# Tuning a minibinder against a bacterial immunity protein

The target is immunity protein 26 of a polymorphic toxin system from Alphaproteobacteria, or possibly one domain of it: MSDEKTRRKRISLNEGDLFELVVPDGRLGYGIIVKRGILKNGGAPYIAIFGSVHAGRPDPNWVVRDDVALAGWTLDSLFYHGHWNVIARSLPLPSIPFPNFKVEQDGRIYVTDVTGAFVGEASQAEIELLDYQFSRTPLLFQDAFEALHGFQTWNQTHDKLTPAYSKVRATRLGQ

The starting design is a 64-residue minibinder: SPIFVAEVLVEGDNPEEKAKEYYKENYGDYYDDKKYKVEAEKIEDVEFNGIKYYLFRVRLVKID

Structure prediction before any mutation:
Amino acid sequence: MSDEKTRRKRISLNEGDLFELVVPDGRLGYGIIVKRGILKNGGAPYIAIFGSVHAGRPDPNWVVRDDVALAGWTLDSLFYHGHWNVIARSLPLPSIPFPNFKVEQDGRIYVTDVTGAFVGEASQAEIELLDYQFSRTPLLFQDAFEALHGFQTWNQTHDKLTPAYSKVRATRLGQ
Amino acid sequence: SPIFVAEVLVEGDNPEEKAKEYYKENYGDYYDDKKYKVEAEKIEDVEFNGIKYYLFRVRLVKID
């Protein structure tokens, strides 16, 4: 194994970083880092992906005004492998709903907010509704974006990446 | 912060070990390794843009 193969670069990922992705016909999509990750260099960020595709690179200030189609916790794998690329920094963040999650600790189920802060013990309704927090592979976001634009089939796992899915999970239930 | 399950994407040789190492390197400060060990379960092989990747679900399992 060559030294260059073992020294892949990680990119620092900060809130307001706009990144570019490519769909199979060569058009461009865009996402933004909404919350910095806890990993070294921000490697497990919360991202939002805007819904539009573009034939050429748009003005970053215009693209961030688009509706958000997908959002959630992810990992830096596609940045690390050069498939997603930061092209601008310090852009304004979109307004999106943030979901609560559930966690199990010492045999009890708690609700956390999007950041992992404990909110309280989960009600039965919350146990049934909320997901455990996952940092999803960025490939799931790529696949969902491609499905939105007709390059592959939308499936049930993609539903969890939509703002509508997050909105239902953004408030406490059954207290 | 609570400890998360992570879907780790890796390539090349020894992918399970790479997935566990990714998790330990980046989350190791957030759990007690005397109480928890890192476990990786391969979910699938994935090809993306001509490169073969291995997808793992990585989590903490209580040592008992």
């Amino acid at each position: 194994m060559s030294d260059e193969k073992t020294r892949r670069k990680r990119i620092s990922l900060n809130e307001g970083d706009l990144f570019e992705l490519v769909v199979p016909d060569g058009r461009l999509g865009y996402g933004i880092i909404v919350k910095r990750g806890i990993l070294k260099n921000g490697g497990a960020p919360y991202i939002a992906i805007f819904g539009s595709v573009h034939a050429g690179r748009p003005d970053p200030n215009w693209v961030v005004r688009d509706d958000v189609a997908l959002a959630g916790w992810t990992l830096d794998s596609l940045f690390y492998h050069g498939h997603w690329n930061v092209i601008a920094r310090s852009l304004p963040l979109p307004s999106i709903p943030f979901p609560n999650f559930k966690v199990e600790q010492d045999g009890r189920i708690y609700v956390t907010d999007v950041t992992g802060a404990f909110v309280g013990e989960a009600s039965q309704a919350e146990i049934e509704l909320l997901d455990y927090q996952f940092s999803r592979t960025p490939l799931l976001f790529q696949d969902a974006f491609e499905a939105l634009h007709g390059f592959q089939t939308w499936n049930q796992t993609h539903d969890k990446l939509t703002p509508a899915y997050s909105k239902v999970r953004a408030t406490r239930l059954g207290q | 912060s609570p400890i998360f399950v992570a879907e780790v994407l890796v390539e090349g040789d020894n992918p399970e070990e790479k997935a566990k190492e990714y998790y330990k390197e980046n989350y190791g400060d957030y759990y007690d390794d005397k109480k928890y060990k890192v476990e990786a379960e391969k979910i699938e092989d994935v090809e993306f843009n001509g490169i073969k990747y291995y997808l793992f679900r990585v989590r903490l399992v209580k040592i008992d």

The binder's first strand and the loop before it pair with the backbone of target Ser135. Its helix faces target Arg10, Leu39 and Leu75, while its second and third strands cover target His81, His83 and Leu139. All structures and effects on binding here come from computation, not experiment.

## The helix and its neighboring strand

Y22Q and Y30M together score below the starting sequence. On the binder's helix, Tyr22 rests against target Arg10 and Leu75 and hydrogen-bonds to Asp76, while the binder's loop residue Tyr30 grazes target Ile38. The variant has no reliable docked structure. Losing the better-connected ring is a plausible cause, but the swaps are not tested separately.

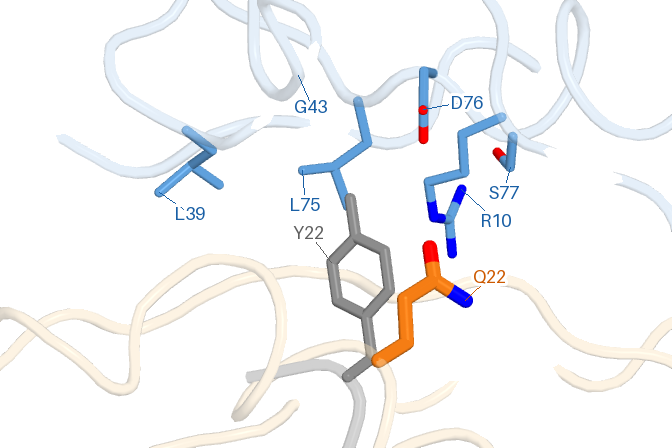
Y22Q is shown with the old side chain gray, the new one orange, and target residues including Arg10, Leu75 and Asp76 blue. These views use one predicted model apiece and draw its polar contacts as dashes; the description keeps to bonds found in a majority of the models.

V8L is predicted to diminish binding. Val8, on the binder's first strand, only brushes target Leu75, and the leucine version cannot be placed with confidence. Valine's branched shape may suit the strand better.

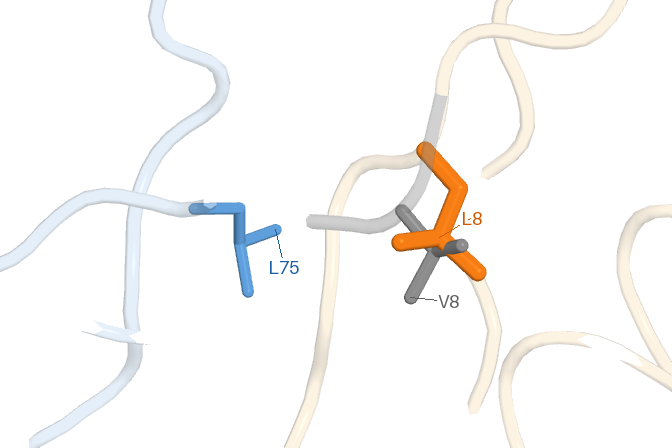
V8L is shown beside target Leu75.

N26I scores above the parent sequence and is carried forward. The binder's helical Asn26 skims target Leu39 and Lys40, whereas isoleucine settles against Leu39 and Gly43. A nonpolar side chain probably matches this patch better than an amide does. Nearby, binder Tyr22 trades its contact with target Arg10 for one with Ser77.

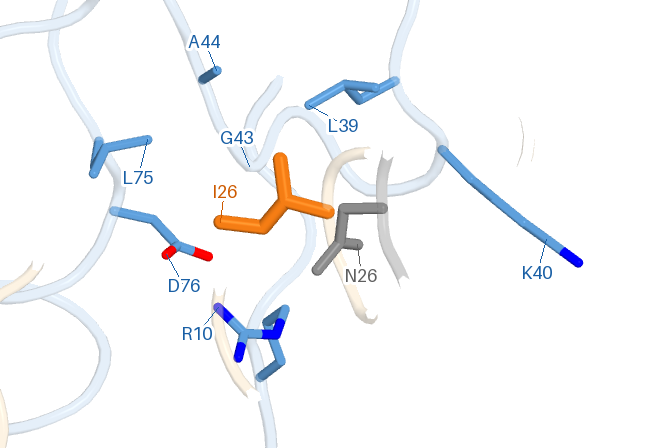
N26I is shown with target Leu39, Lys40 and Gly43.

## Across the sheet

With E11V, the design scores far below the parent sequence. The binder's loop residue Glu11 lies at the fringe of target His81, but valine meets target Gln133 in a different docking arrangement. The faint original contact does not explain so large a change.

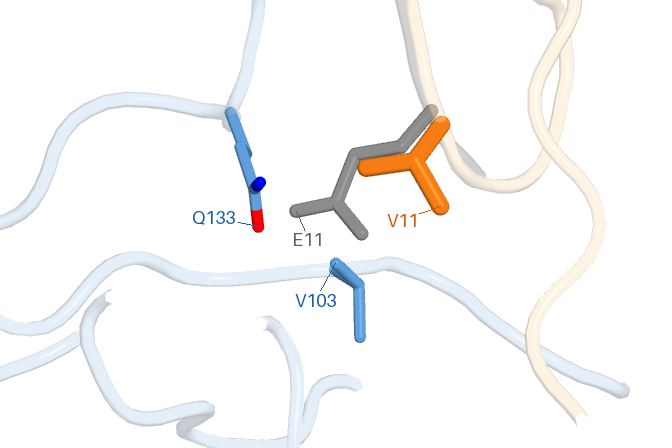
E11V is shown near target Val103 and Gln133, with the old binder laid onto the new pose.

Pairing L9Q with E25D is predicted to diminish binding sharply. Leu9 on the binder's first strand touches target Leu139, and Glu25 on its helix forms a salt bridge with target Arg10. No dependable pose emerges afterward. Either a polar amide at a greasy contact or the shorter reach of aspartate could be responsible.

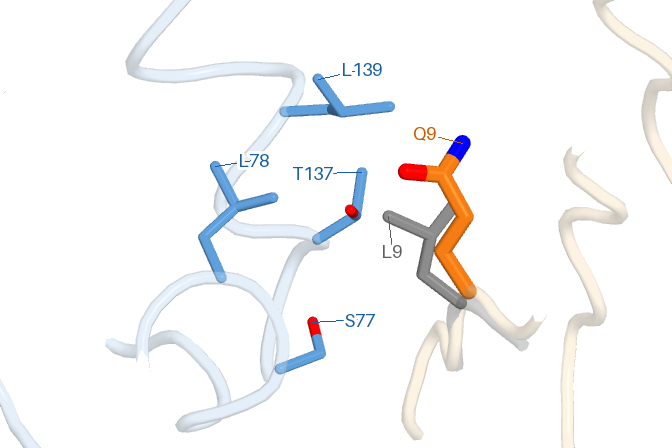
L9Q is overlaid on the earlier pose near target Leu78 and Leu139.

A design carrying A6N and E25N scores far below the parent sequence. It enlarges Ala6, a binder strand residue lying against target Leu75, and removes the charge that pairs with target Arg10. Crowding and a lost salt bridge are both candidates, though the new complex is too uncertain to inspect.

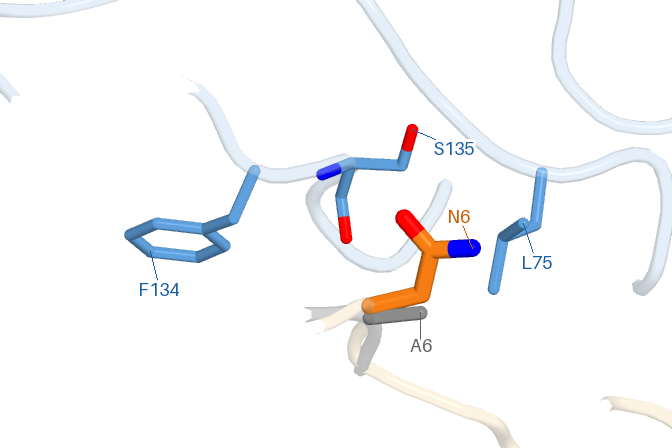
A6N is overlaid on the earlier pose beside target Leu75, Phe134 and Ser135.

V46L scores below the parent sequence. On the binder's second strand, both valine and leucine meet target Leu139, and binder Tyr22 and Glu25 even gain packing against target Arg10. The contacts leave the decline unexplained.

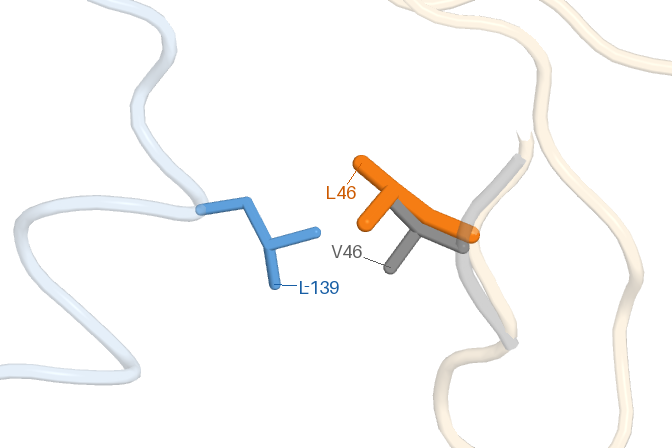
V46L is shown next to target Leu139.

## The loops at the rim

S1N with D29E is predicted to boost binding, and this design becomes the parent sequence. Neither original binder loop residue holds a lasting contact. Now Asn1 reaches target Glu104, and Glu29 just reaches target Lys40, although binder Leu9 leaves target Leu139. The longer acid may bring its negative charge closer to the lysine.

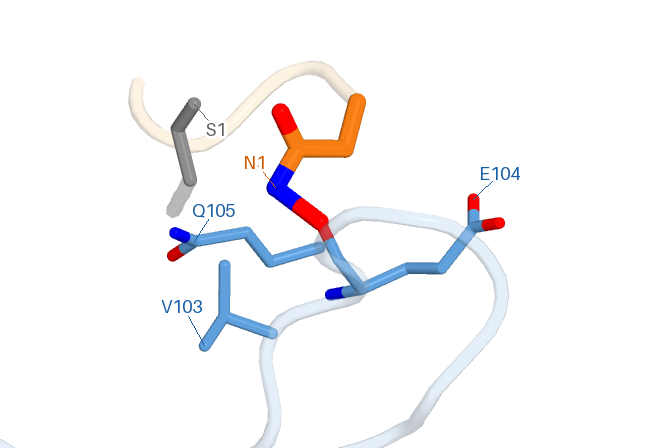
S1N is shown near target Val103, Glu104 and Gln105, with the old binder laid onto the new pose.

The reverse swap, N1S, scores about level with the parent sequence, so Asn1 stays. Serine gives up target Glu104 for a glancing contact with Gln105, and binder Leu9 regains target Leu139. Because the first residue makes little difference, D29E probably supplied the preceding gain.

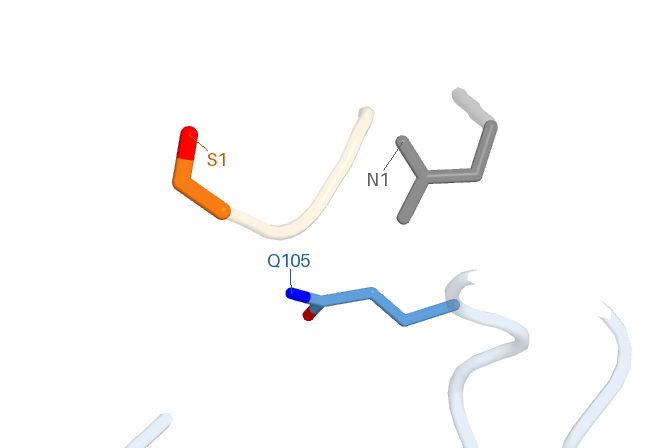
N1S is shown near target Gln105, with the old binder laid onto the new pose.

Together, V5P and R57Y score above the parent sequence, and both are kept. In the binder's opening loop, proline preserves valine's packing against target Phe134 and its backbone hydrogen bond with Ser135. Position 57, on the third strand, only grazes target Phe134 before and after.

Elsewhere, binder Tyr22 picks up target Tyr80 and binder Tyr30 bonds to the backbone of target Lys40, while binder Glu7 loses its salt bridge to target Arg136. Proline may stiffen the loop in a useful shape, but neither swap can take sole credit.

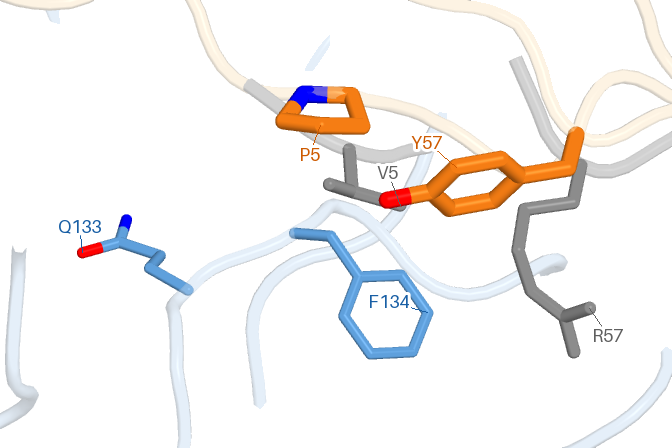
V5P and R57Y are shown with target Gln133 and Phe134.

## The first strand and its surroundings

E11I is predicted to diminish binding greatly. Binder Glu11 has only a marginal contact with target His81, yet the isoleucine variant finds no convincing placement. Since valine also fares badly, this loop may need a charged residue or may poorly tolerate branching close to the backbone.

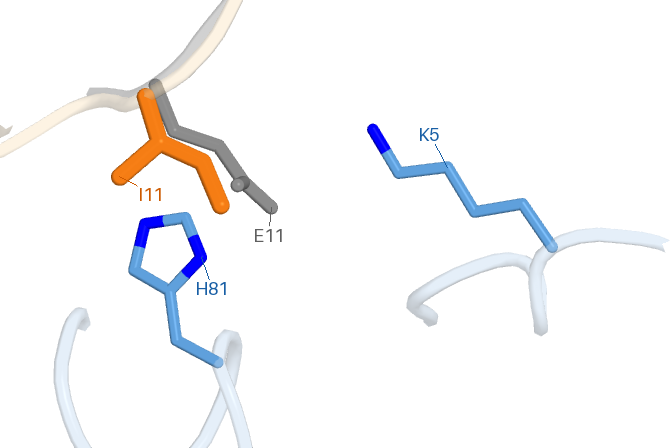
E11I is overlaid on the earlier pose near target Lys5 and His81.

On its own, A6K scores far below the parent sequence. The methyl group of binder Ala6 fits against target Leu75, and with lysine the docking becomes uncertain. A long, charged side chain is probably a poor match for this close, nonpolar contact.

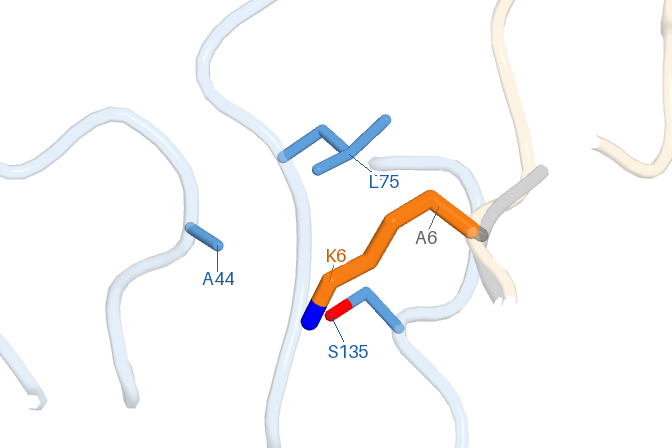
A6K is overlaid on the earlier pose among target Ala44, Leu75 and Ser135.

Combining L9Y and V46W is predicted to diminish binding steeply. In the parent sequence, binder Leu9 makes a backbone hydrogen bond to target His81, and binder Val46 leans on target Leu139. Two bulky rings may overfill this side of the sheet, though no trustworthy pose is available to show it.

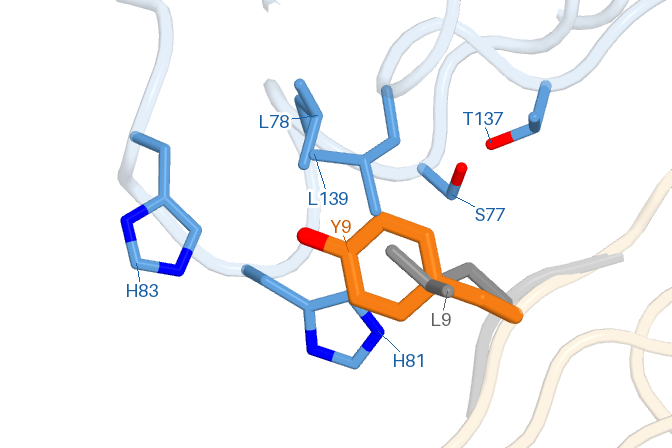
L9Y is overlaid on the earlier pose near target Leu78, His81 and Leu139.

The design with P5Y and Y57L scores far below the parent sequence. Both new residues lie against target Phe134, and the backbone bond to Ser135 survives. The losses are farther away: binder Val8, Tyr22 and Tyr30 lose contacts with target Leu75, Tyr80 and Lys40, respectively, although Tyr22 gains a bond to the backbone of target Asp76. One or both swaps may subtly reseat the binder.

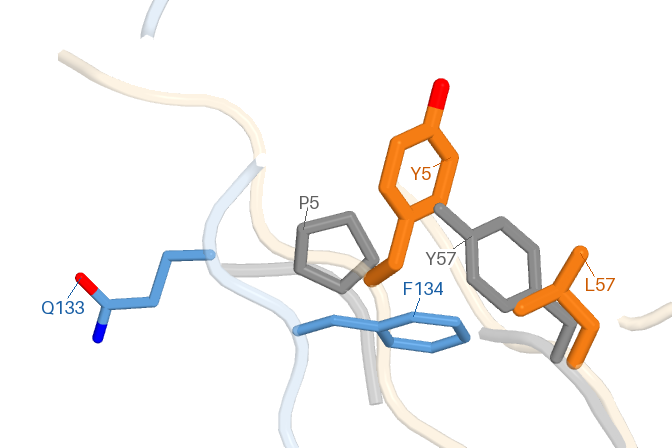
P5Y and Y57L are shown beside target Gln133 and Phe134.

A6L plus L55K is predicted to diminish binding by a wide margin. Binder position 6 still meets target Leu75, and position 55 on the third strand still meets target Thr137. However, binder Val8 leaves target Leu75, and the hydrogen bonds from binder Leu9 to target His81 and from binder Tyr22 to target Ser77 disappear. New packing on target Leu139 and Arg10 does not compensate. Leucine may wedge the surfaces apart, which would fit the other enlargements of Ala6, but the lysine could also contribute.

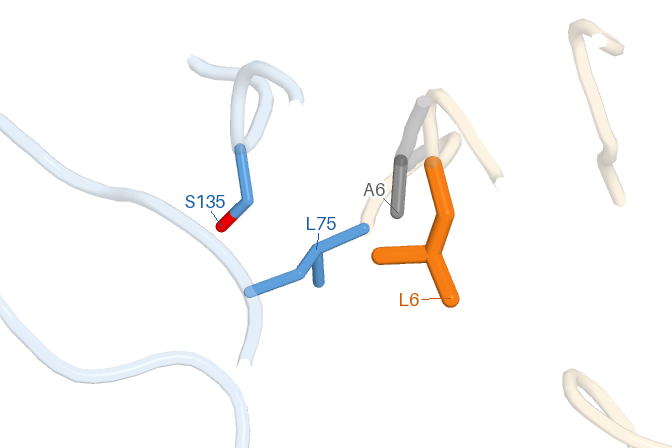
A6L is shown with target Leu75 and Ser135.

With E7Y and Y53K, the design scores far below the parent sequence. Glu7, on the binder's first strand, lies along target Phe134, Arg136 and Thr137 and bonds to the backbones of Ser135 and Thr137. Tyr53, on its third strand, covers target His81 and hydrogen-bonds to His83. The variant cannot be docked reliably, and the loss of either well-connected side chain might account for that.

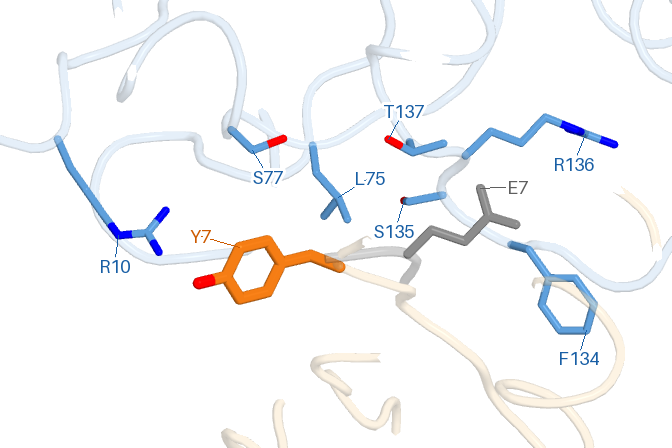
E7Y is shown with target Phe134, Ser135, Arg136 and Thr137.

## The helix against the target loop

I26F with Y30E scores below the parent sequence. On the binder's helix, phenylalanine keeps target Leu39 and Gly43, adds Arg10 and Leu75, and makes a backbone bond with Lys40. Binder Leu9 also regains target Leu139. Glutamate at binder position 30, however, holds no stable contact, whereas tyrosine covers target Ile38 and Leu39 and bonds to the Lys40 backbone. That loss may outweigh the added contacts, though the two effects are not separated.

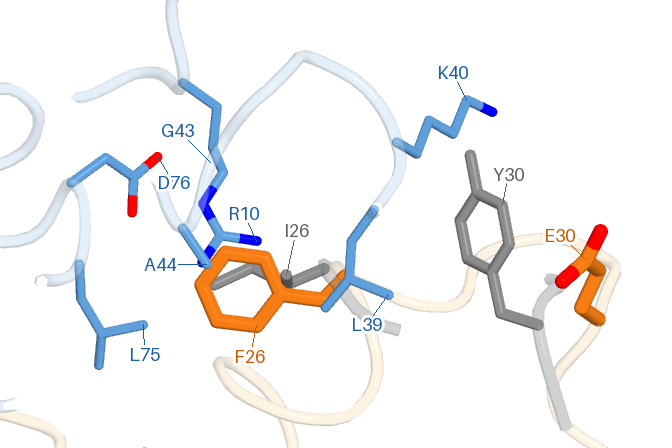
I26F and Y30E are shown with target Arg10, Leu39, Lys40 and Leu75.

## The whole interface

The best design carries S1N, V5P, N26I, D29E and R57Y. It scores far above the start, and its complex is predicted with confidence.

Its sequence is: NPIFPAEVLVEGDNPEEKAKEYYKEIYGEYYDDKKYKVEAEKIEDVEFNGIKYYLFYVRLVKID

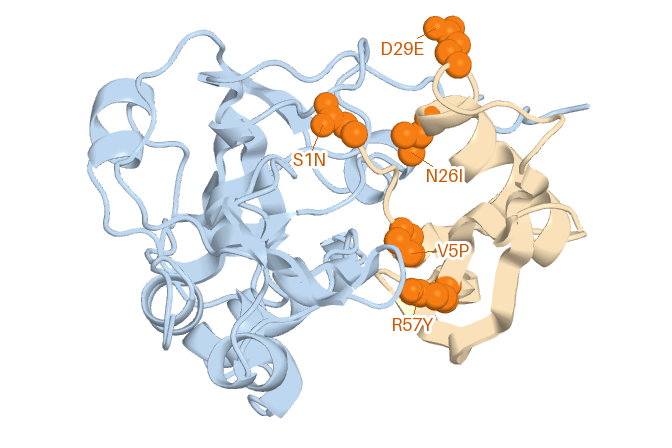
The final complex shows the target in pale blue and the binder in pale orange, with side chains changed from the start as orange spheres.

The predictions favor a binder strand paired with target Ser135. Along this edge, binder Pro5 meets target Phe134, the compact Ala6 and Val8 meet target Leu75, and Glu7 bonds to the backbone of target Thr137.

Around the helix, they favor nonpolar packing flanked by complementary charges. Binder Tyr22 sits by target Asp76 and Tyr80, and binder Ile26, Tyr27 and Tyr30 gather on target Leu39. The binder's Glu25 and Glu29 form salt bridges with target Arg10 and Lys40.

Across the sheet, nonpolar binder residues Val46, Phe48 and Leu55 cover the patch formed by target Leu78, Thr137 and Leu139, while binder Asn49 and Tyr53 hydrogen-bond to target His83. Most of these roles rest on modelled contacts, without a single swap to test them.

The predictions argue against enlarging binder positions 6, 8 or 46 and against replacing Glu11 with a branched hydrophobic residue. With less certainty, since those swaps come in pairs, they also favor keeping the binder's interface tyrosines and the glutamates at positions 7 and 25.